# Side-chain changes in a nanobody against a bacterial cupin

A glutamate marks this site on a bacterial cupin type-2 domain-containing protein, placing a negative charge near a lysine and a stretch of hydrophobic strand residues. The binder was a 113-residue nanobody, numbered sequentially along its chain rather than by an antibody scheme. All structures and outcomes described here were computed, and none was measured.

Target sequence: MDHKHSTPTHQALDVAPFGARLSAAHSSVLFKAEDLEVIRVVLRHGQTLPPHRVPGSVSLQCLEGRLEVMIGQTVHELSAKQLIHLPANMPHAVRALEDSSAIATIVLCSA

Starting nanobody: QVQLVESGGGLVQPGRSLRLSCAASGYISSDRYMAWYRQAPGKQRELVASIYGRKYKDYADSVKGRFTISRDNGKNTVYLQMNSLKPEDTAVYYCNVGFLGYWGQGTQVTVSS

Folding the sequences together gives this model.
Amino acid sequence: MDHKHSTPTHQALDVAPFGARLSAAHSSVLFKAEDLEVIRVVLRHGQTLPPHRVPGSVSLQCLEGRLEVMIGQTVHELSAKQLIHLPANMPHAVRALEDSSAIATIVLCSA
Amino acid sequence: QVQLVESGGGLVQPGRSLRLSCAASGYISSDRYMAWYRQAPGKQRELVASIYGRKYKDYADSVKGRFTISRDNGKNTVYLQMNSLKPEDTAVYYCNVGFLGYWGQGTQVTVSS
Repeated sequence: MDHKHSTPTHQALDVAPFGARLSAAHSSVLFKAEDLEVIRVVLRHGQTLPPHRVPGSVSLQCLEGRLEVMIGQTVHELSAKQLIHLPANMPHAVRALEDSSAIATIVLCSA
Repeated sequence: QVQLVESGGGLVQPGRSLRLSCAASGYISSDRYMAWYRQAPGKQRELVASIYGRKYKDYADSVKGRFTISRDNGKNTVYLQMNSLKPEDTAVYYCNVGFLGYWGQGTQVTVSS
């Protein structure tokens, strides 16, 4: 019977802007723990993450490009080096105003 | 890469039931946010139901009490049980994996008297 006492082995992840490589980049999971998930989000100009809500807070940090973020009925612009809190249980949507990448940190509600 | 395949749609009479399946392949965590959306002709795609982990579920007001979302992590599959179907439920149903942005190709549900 295996015991799982370890936390995941932590290694620094490179999250620098893709720059010229952005055109070939895709969204991917950077890591997922029991109570936290971190995703590198890539959106092309005009692409959206459709309206939805989640039970945990989300931190969305723009690394490059420019995003339009709707929270409830309020629209915000999020530029490189900016971060915004997406409150738990509040509908939100994202649209890329130009090719962009971002870090989404998602609080998971464990059972 | 991730692929999502929806199945289980069809033509049914009002008041009947259907069960949709969304099978995922590729790299997807078993506890990931997954959701069902639907889109009727000429309308915007709308959220129907979502599941986060095994227990956290959310539903659009229009389907509460009639639809149930669930998952089988062993099969990497999310289900949508649709009971008491109404003509207004007619749409293409899509599954989605949230911030990763992957979508299935959709499955048609038609509820017609």

## 1. D31→S

Binder D31, in CDR1, only grazed target K32. The D31→S variant was a keeper, predicted to bind the target far better.

The serine made no lasting contact. Neighboring binder R32 gave up its salt bridge with target E37, lay against target K32 despite their like charges, and hydrogen-bonded to the target backbone at A33. Removing a negative charge may have let the loop resettle, though the contacts did not fully explain the gain.

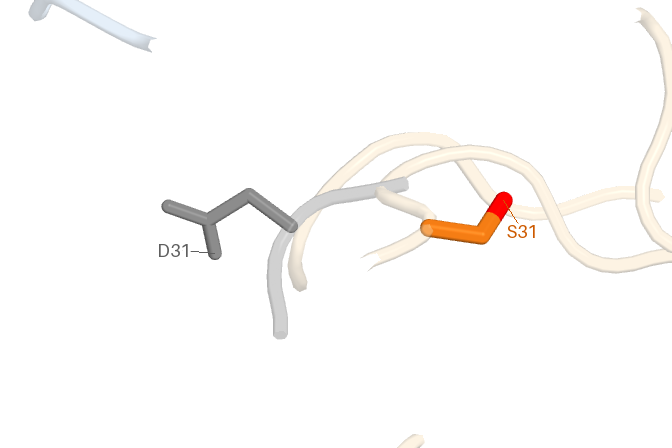
D31→S, with the old binder overlaid on the new pose and no target residue near enough to draw; close-ups show old side chains gray, new ones orange and target residues blue. Each close-up shows one of several predicted models, with close polar atoms joined by dashes; the text goes by what most predictions agree on, which may be fewer bonds.

## 2. G98→P

Binder G98, in CDR3, brushed target L49 and H52. After G98→P, the binder was predicted to bind more loosely than the best design so far, and glycine stayed.

The proline rested on target H52, while binder F99 left target V41 and L49 and met V54. The rigid ring probably displaced its aromatic neighbor.

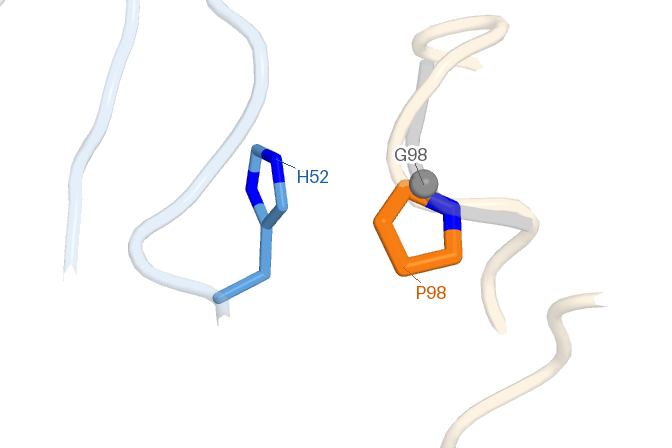
G98→P with target H52.

## 3. Y27→W/G101→V

In CDR1, binder Y27 lay against target H26 and S27; in CDR3, the G101 backbone hydrogen-bonded to target Q47. For Y27→W/G101→V, predicted binding was lower, and neither change was kept.

The nanobody docked differently, with tryptophan on target V29 and K32 and valine on target S27, S28 and I39. The added bulk may not have fitted the earlier arrangement, but either change could have been responsible.

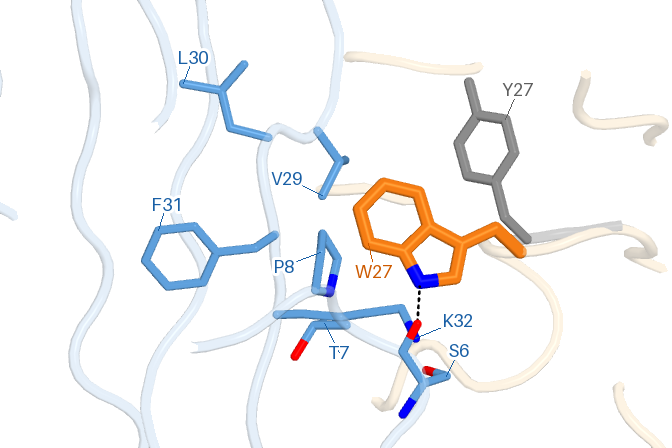
Y27→W among target residues including V29, F31 and K32, with the old binder overlaid on the new pose.

## 4. Y27→W/R32→Y

Binder Y27 touched target H26 and S27. Binder R32, also in CDR1, lay along target K32 and E37 and hydrogen-bonded to the backbone of A33 and L36. The Y27→W/R32→Y variant was dropped, with far worse predicted binding.

Tryptophan met target S28, and tyrosine met target K32, E37 and L108 without those backbone bonds. Their loss was a plausible cause, although the two changes were not separated.

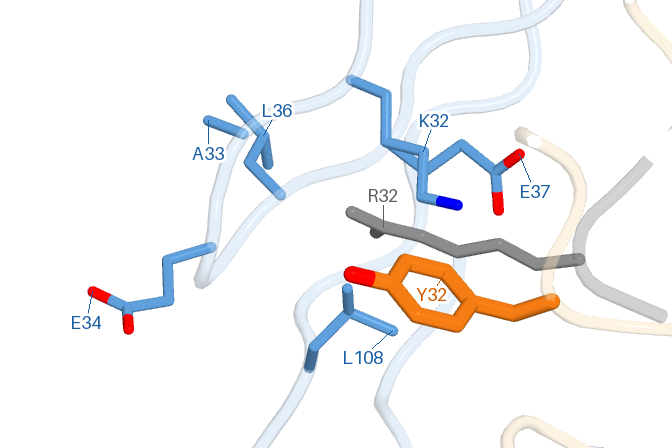
R32→Y with target K32, A33, L36, E37 and L108.

## 5. G101→K

Binder G101 reached target Q47 through a backbone hydrogen bond. After G101→K, the binder was expected to bind more loosely, so the change was discarded.

Lysine leaned on target L43 and Q47, but that bond vanished, as did the one from binder R32 to target L36. As with valine in step 3, a side chain here may have prevented a backbone shape that glycine allowed.

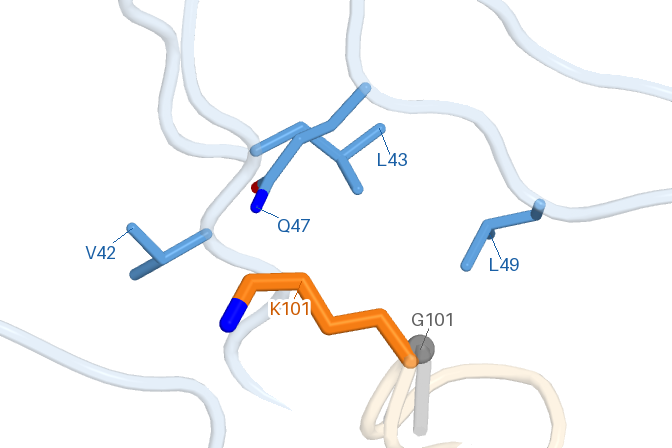
G101→K with target V42, L43, Q47 and L49.

## 6. F99→W

Binder F99, in CDR3, occupied a largely hydrophobic pocket of target I39, V41, L49, V58, H92, A104 and I106. For F99→W, computed binding was lower, and phenylalanine was retained.

Tryptophan reached target L60, L86 and V94 but left I39 and V41. Binder R32 traded its backbone bonds at target A33 and L36 for one at C109. The larger ring seemed to fit only by shifting the rest of the interface.

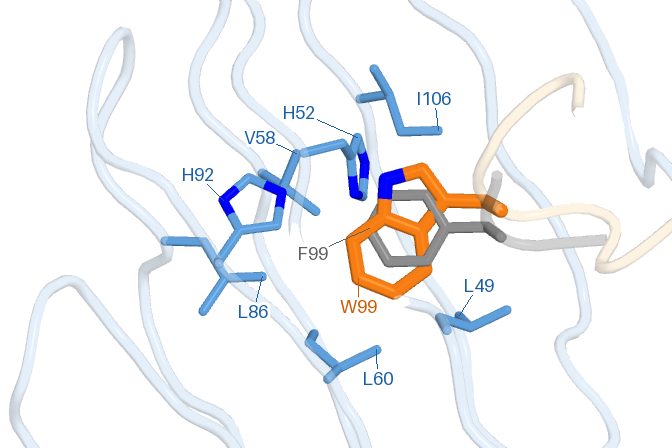
F99→W with target residues including L49, V58, L60, L86 and I106.

## 7. S30→N/L100→Q

The backbone of binder S30, in CDR1, hydrogen-bonded to target K32, while L100, in CDR3, covered target S27, S28 and V29. The S30→N/L100→Q variant was predicted to bind better and became the best design so far.

Asparagine kept the backbone bond and added contact with target V29; glutamine only skimmed the target. Binder I28 settled onto target S27 and S28, and binder S31 hydrogen-bonded to target E37, though binder F99 lost some pocket contacts. CDR1 may have taken over space the leucine vacated, but neither change could be credited alone.

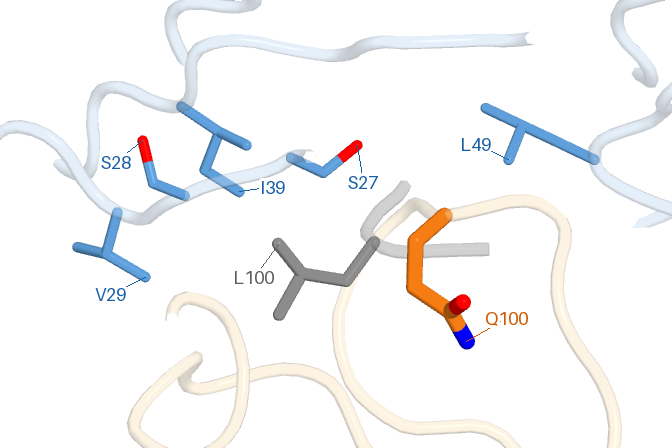
L100→Q with target S27, S28, V29, I39 and L49.

## 8. R32→N

Binder R32 contacted target K32 and E37, bonded to the backbone of A33 and L36, and bonded to E37 through its own backbone. After R32→N, predicted binding was looser, and arginine stayed.

Asparagine kept the contacts with target K32 and E37 and added a hydrogen bond to E37. It was probably too short to reach the target backbone at A33 and L36.

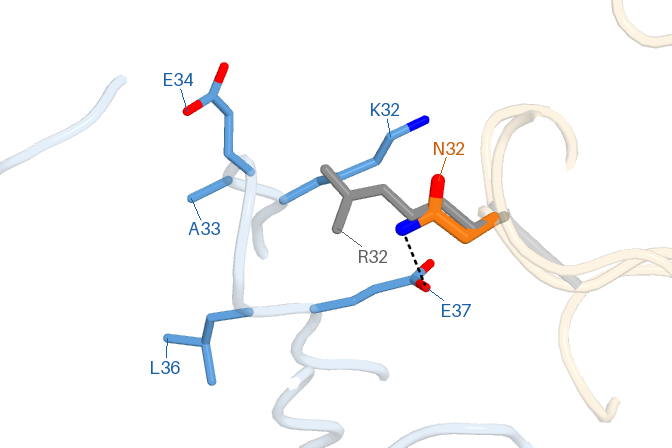
R32→N with target K32, A33, L36 and E37.

## 9. R32→T/Y33→G

Binder R32 spanned target K32, A33, L36 and E37, and the next CDR1 residue, Y33, rested on target V54. For R32→T/Y33→G, predicted binding was far lower, and the pair was rejected.

No reliable placement emerged, so new contacts could not be assigned. Trimming two adjacent large side chains plausibly removed much of the loop's grip.

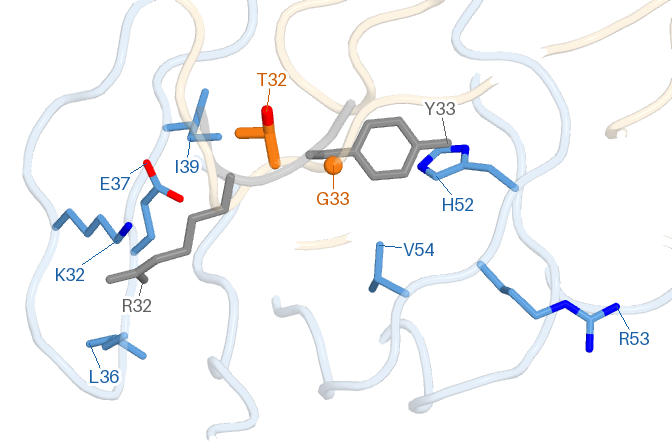
R32→T/Y33→G with target residues including K32, E37, H52 and V54.

## 10. Y52→R

Binder Y52, in CDR2, hydrogen-bonded to target E37 and nestled against V54, P55, I106 and L108. The Y52→R variant was dropped, being predicted to bind far worse.

Its position on the target was uncertain. Arginine could in principle pair with the glutamate, but a flexible, charged chain was probably a poor substitute for a ring on this hydrophobic patch.

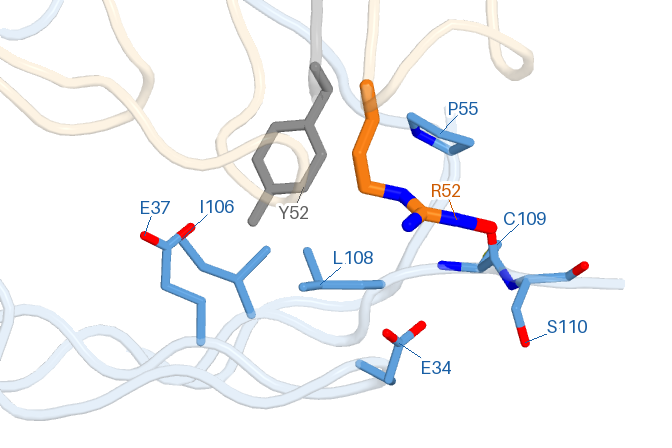
Y52→R with target residues including E37, P55, I106 and L108.

## 11. M34→R

Binder M34, in CDR1, had no persistent contact with the target. After M34→R, the binder was predicted to bind more tightly, and this became the best design so far.

Arginine made no persistent contact either, and binder Y27 lost touch with target S28. The contacts did not account for the gain.

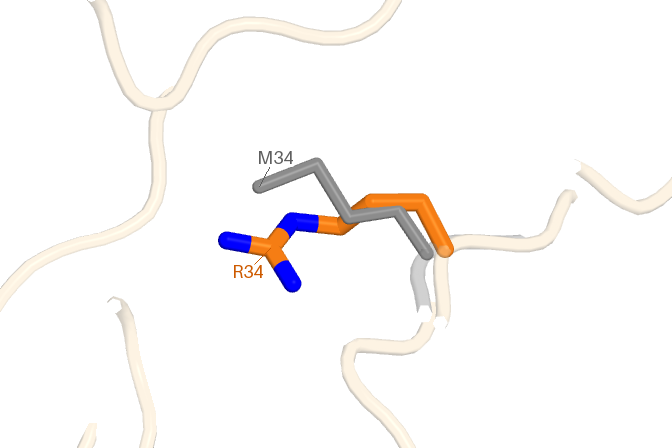
M34→R, with no target residue near enough to draw.

## 12. R32→D

Binder R32 still lay along target K32 and E37 and bonded to the backbone of A33 and L36. For R32→D, computed binding was far lower, and the change was not kept.

Aspartate formed a salt bridge with target K32 but sat close to the like-charged E37 and lacked the bonds to A33 and L36. Binder Y33 also left target V54, and binder F99 lost a backbone bond to target S27. Short reach, shared with asparagine, was probably compounded by repulsion.

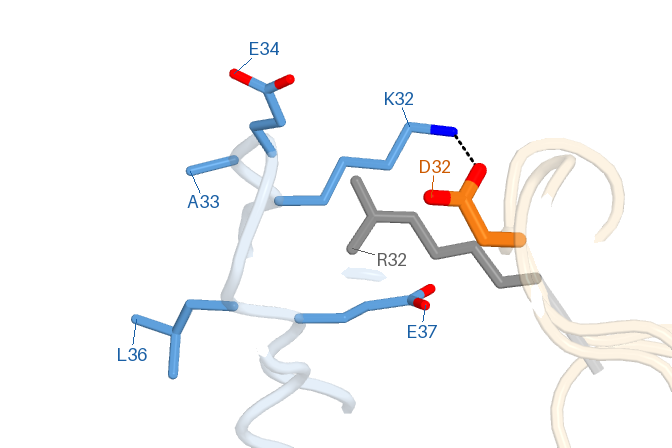
R32→D with target K32, A33, L36 and E37.

## 13. Y27→W/D58→G

Binder Y27 touched target H26, and binder D58, in CDR2, formed a salt bridge with target R53. The Y27→W/D58→G variant was predicted to bind worse and was dropped.

Tryptophan stayed on target H26 and added a hydrogen bond to it, while glycine made no stable contact. The missing salt bridge was a plausible cause, but tryptophan had also appeared in two earlier unfavorable pairs.

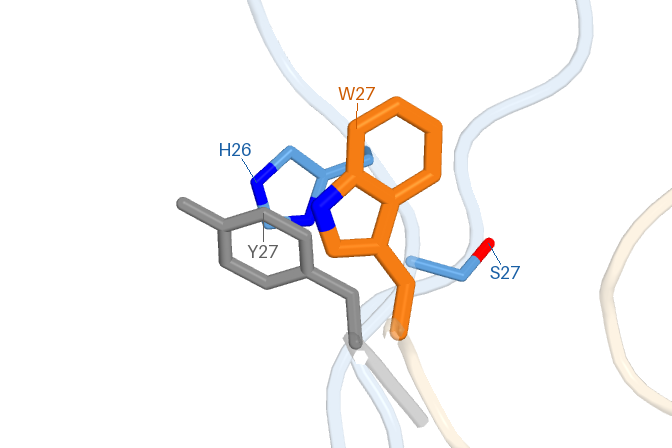
Y27→W with target H26 and S27.

## 14. Y33→V

Binder Y33 lay against target H52 and V54. After Y33→V, the binder was expected to bind far more loosely, and tyrosine stayed.

No dependable arrangement of the complex emerged. Valine, like glycine in step 9, probably could not cover the target loop as the aromatic side chain had.

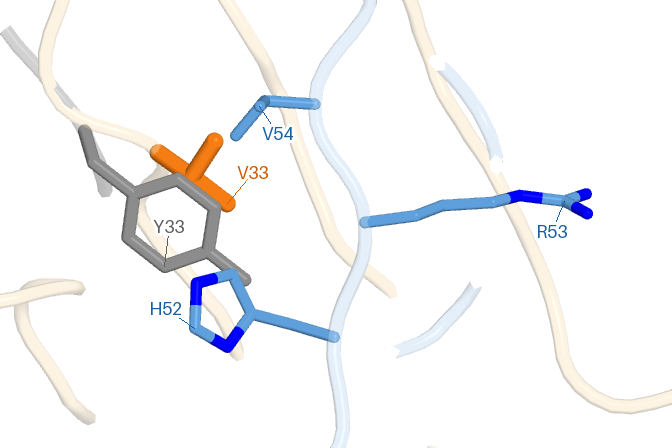
Y33→V with target H52, R53 and V54.

## 15. N30→Y/S31→L

Binder N30 touched target V29 and made a backbone bond to K32, while binder S31 had only glancing contact with target V29 and E37. For N30→Y/S31→L, predicted binding was far lower, and both changes were discarded.

Tyrosine kept the backbone bond but met target H5 instead of V29, and leucine reached target I39. Binder I28 came off target S27 and S28. Binder R32 regained its salt bridge with target E37 but lost the bond to A33. Together, the bulkier residues probably pushed CDR1 out of place.

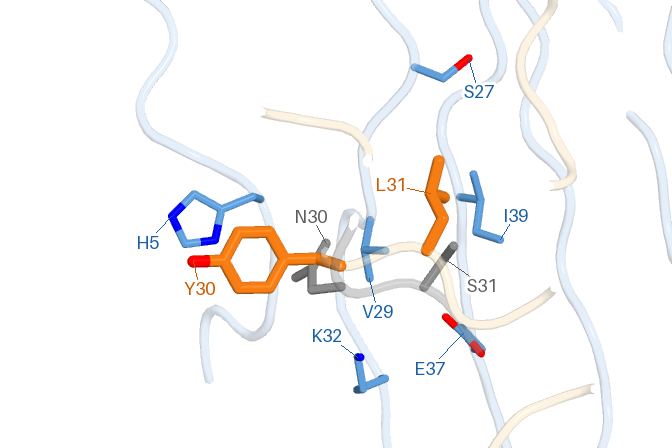
N30→Y/S31→L with target residues including H5, V29, K32 and I39.

## 16. N30→H

The side chain of binder N30 rested on target V29, and its backbone bonded to target K32. The N30→H variant was dropped, with worse predicted binding.

Histidine preserved the backbone bond but, like tyrosine, lost target V29. A ring appeared to suit this spot less well than the compact amide.

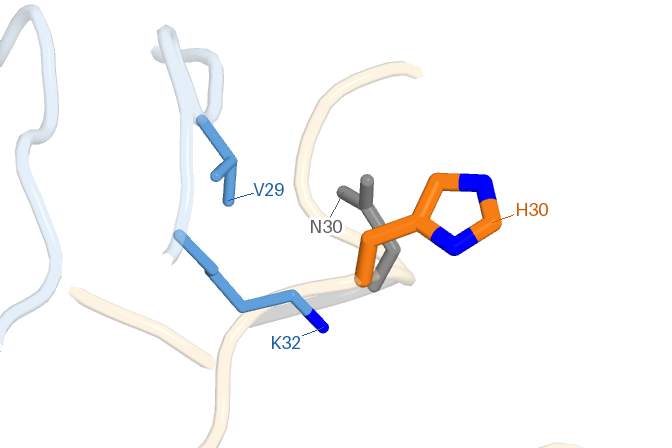
N30→H with target V29 and K32.

## 17. Y102→K

Binder Y102, in CDR3, leaned on target Q47. After Y102→K, the binder was predicted to bind about as before, and the best design so far was unchanged.

Lysine made no sustained contact, suggesting that the tyrosine's contact contributed little.

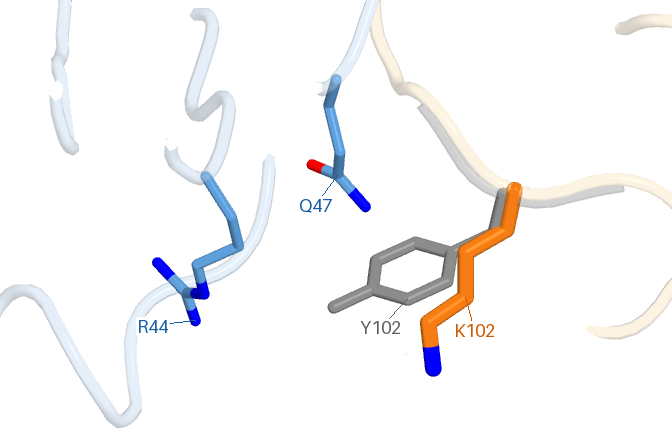
Y102→K with target R44 and Q47.

## 18. I28→R

Binder I28, in CDR1, covered target S27 and S28. For I28→R, modelled binding was lower, and isoleucine was retained.

Arginine touched only target S28. Binder Y27 left target H26, which instead hydrogen-bonded to binder Q1. The branched, nonpolar isoleucine probably seated this end of the loop more snugly.

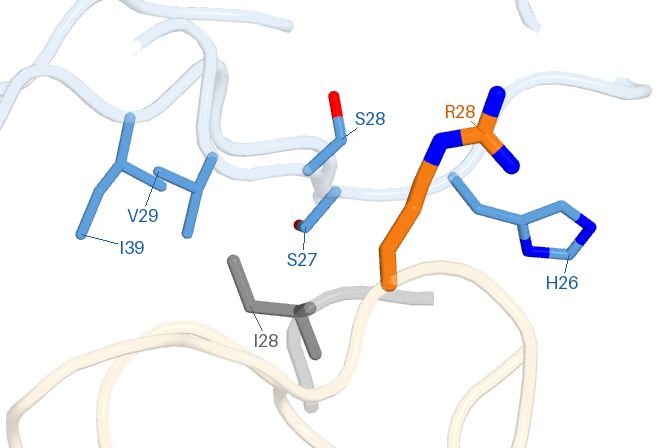
I28→R with target H26, S27, S28, V29 and I39.

## 19. Y33→F/Y102→F

Binder Y33 contacted target H52 and V54, and binder Y102 contacted target Q47. The Y33→F/Y102→F variant was predicted to bind worse and was dropped.

Binder F33 kept both contacts, whereas F102 scarcely reached target Q47. Since position 102 had tolerated lysine, the hydroxyl of Y33 may have mattered, but the contacts showed no reason and the change was not isolated.

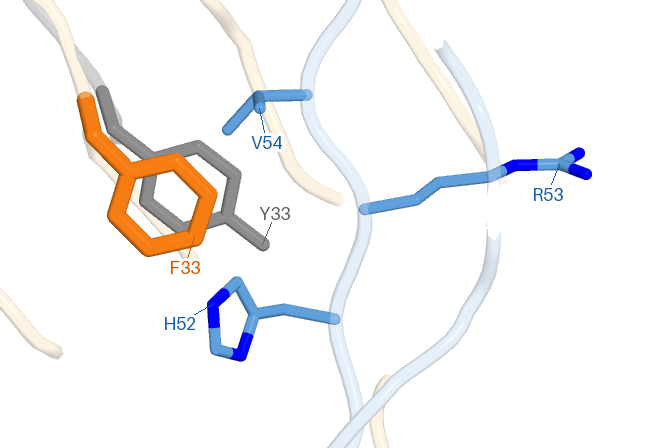
Y33→F with target H52, R53 and V54.

## The resulting design

The best design overall came from step 11 and carried S30→N/D31→S/M34→R/L100→Q. It was predicted to bind far better than the starting nanobody, with a confidently modelled interface.

Final nanobody: QVQLVESGGGLVQPGRSLRLSCAASGYISNSRYRAWYRQAPGKQRELVASIYGRKYKDYADSVKGRFTISRDNGKNTVYLQMNSLKPEDTAVYYCNVGFQGYWGQGTQVTVSS

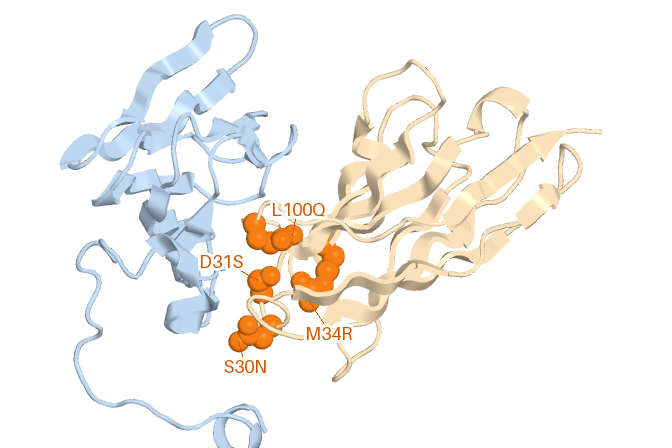
The final complex, with the target pale blue, the binder pale orange and side chains that differ from the start as orange spheres.

## What the target wants from a binder

The predictions favored four main binder side chains. Arginine at 32 had the length to hydrogen-bond to the target backbone at A33 and L36. Tyrosine at 33 covered target H52 and V54. Tyrosine at 52 combined a hydrogen bond to target E37 with hydrophobic contact at V54, P55, I106 and L108. Phenylalanine at 99 fitted among target I39, V41, A104 and I106.

Around these, the predictions favored binder isoleucine at 28, asparagine at 30, serine at 31, glycine at 98 and 101, and, for unclear reasons, arginine at 34. Glutamine at 100 and the D58 salt bridge with target R53 belonged to the best design but were never tested separately. Binder Y37, Y56 and W103 contacted target prolines and were never varied, while position 102 tolerated lysine.

The predictions argued against shortening binder residues 32 or 33, placing aspartate at 31 or 32, and putting arginine at 28 or 52. They also disfavored a ring at 30, proline at 98 and tryptophan at 99, as well as every pair containing tryptophan at 27. A new salt bridge or extra hydrophobic contact did not improve predicted binding when it came at the cost of R32's hydrogen bonds to the target backbone.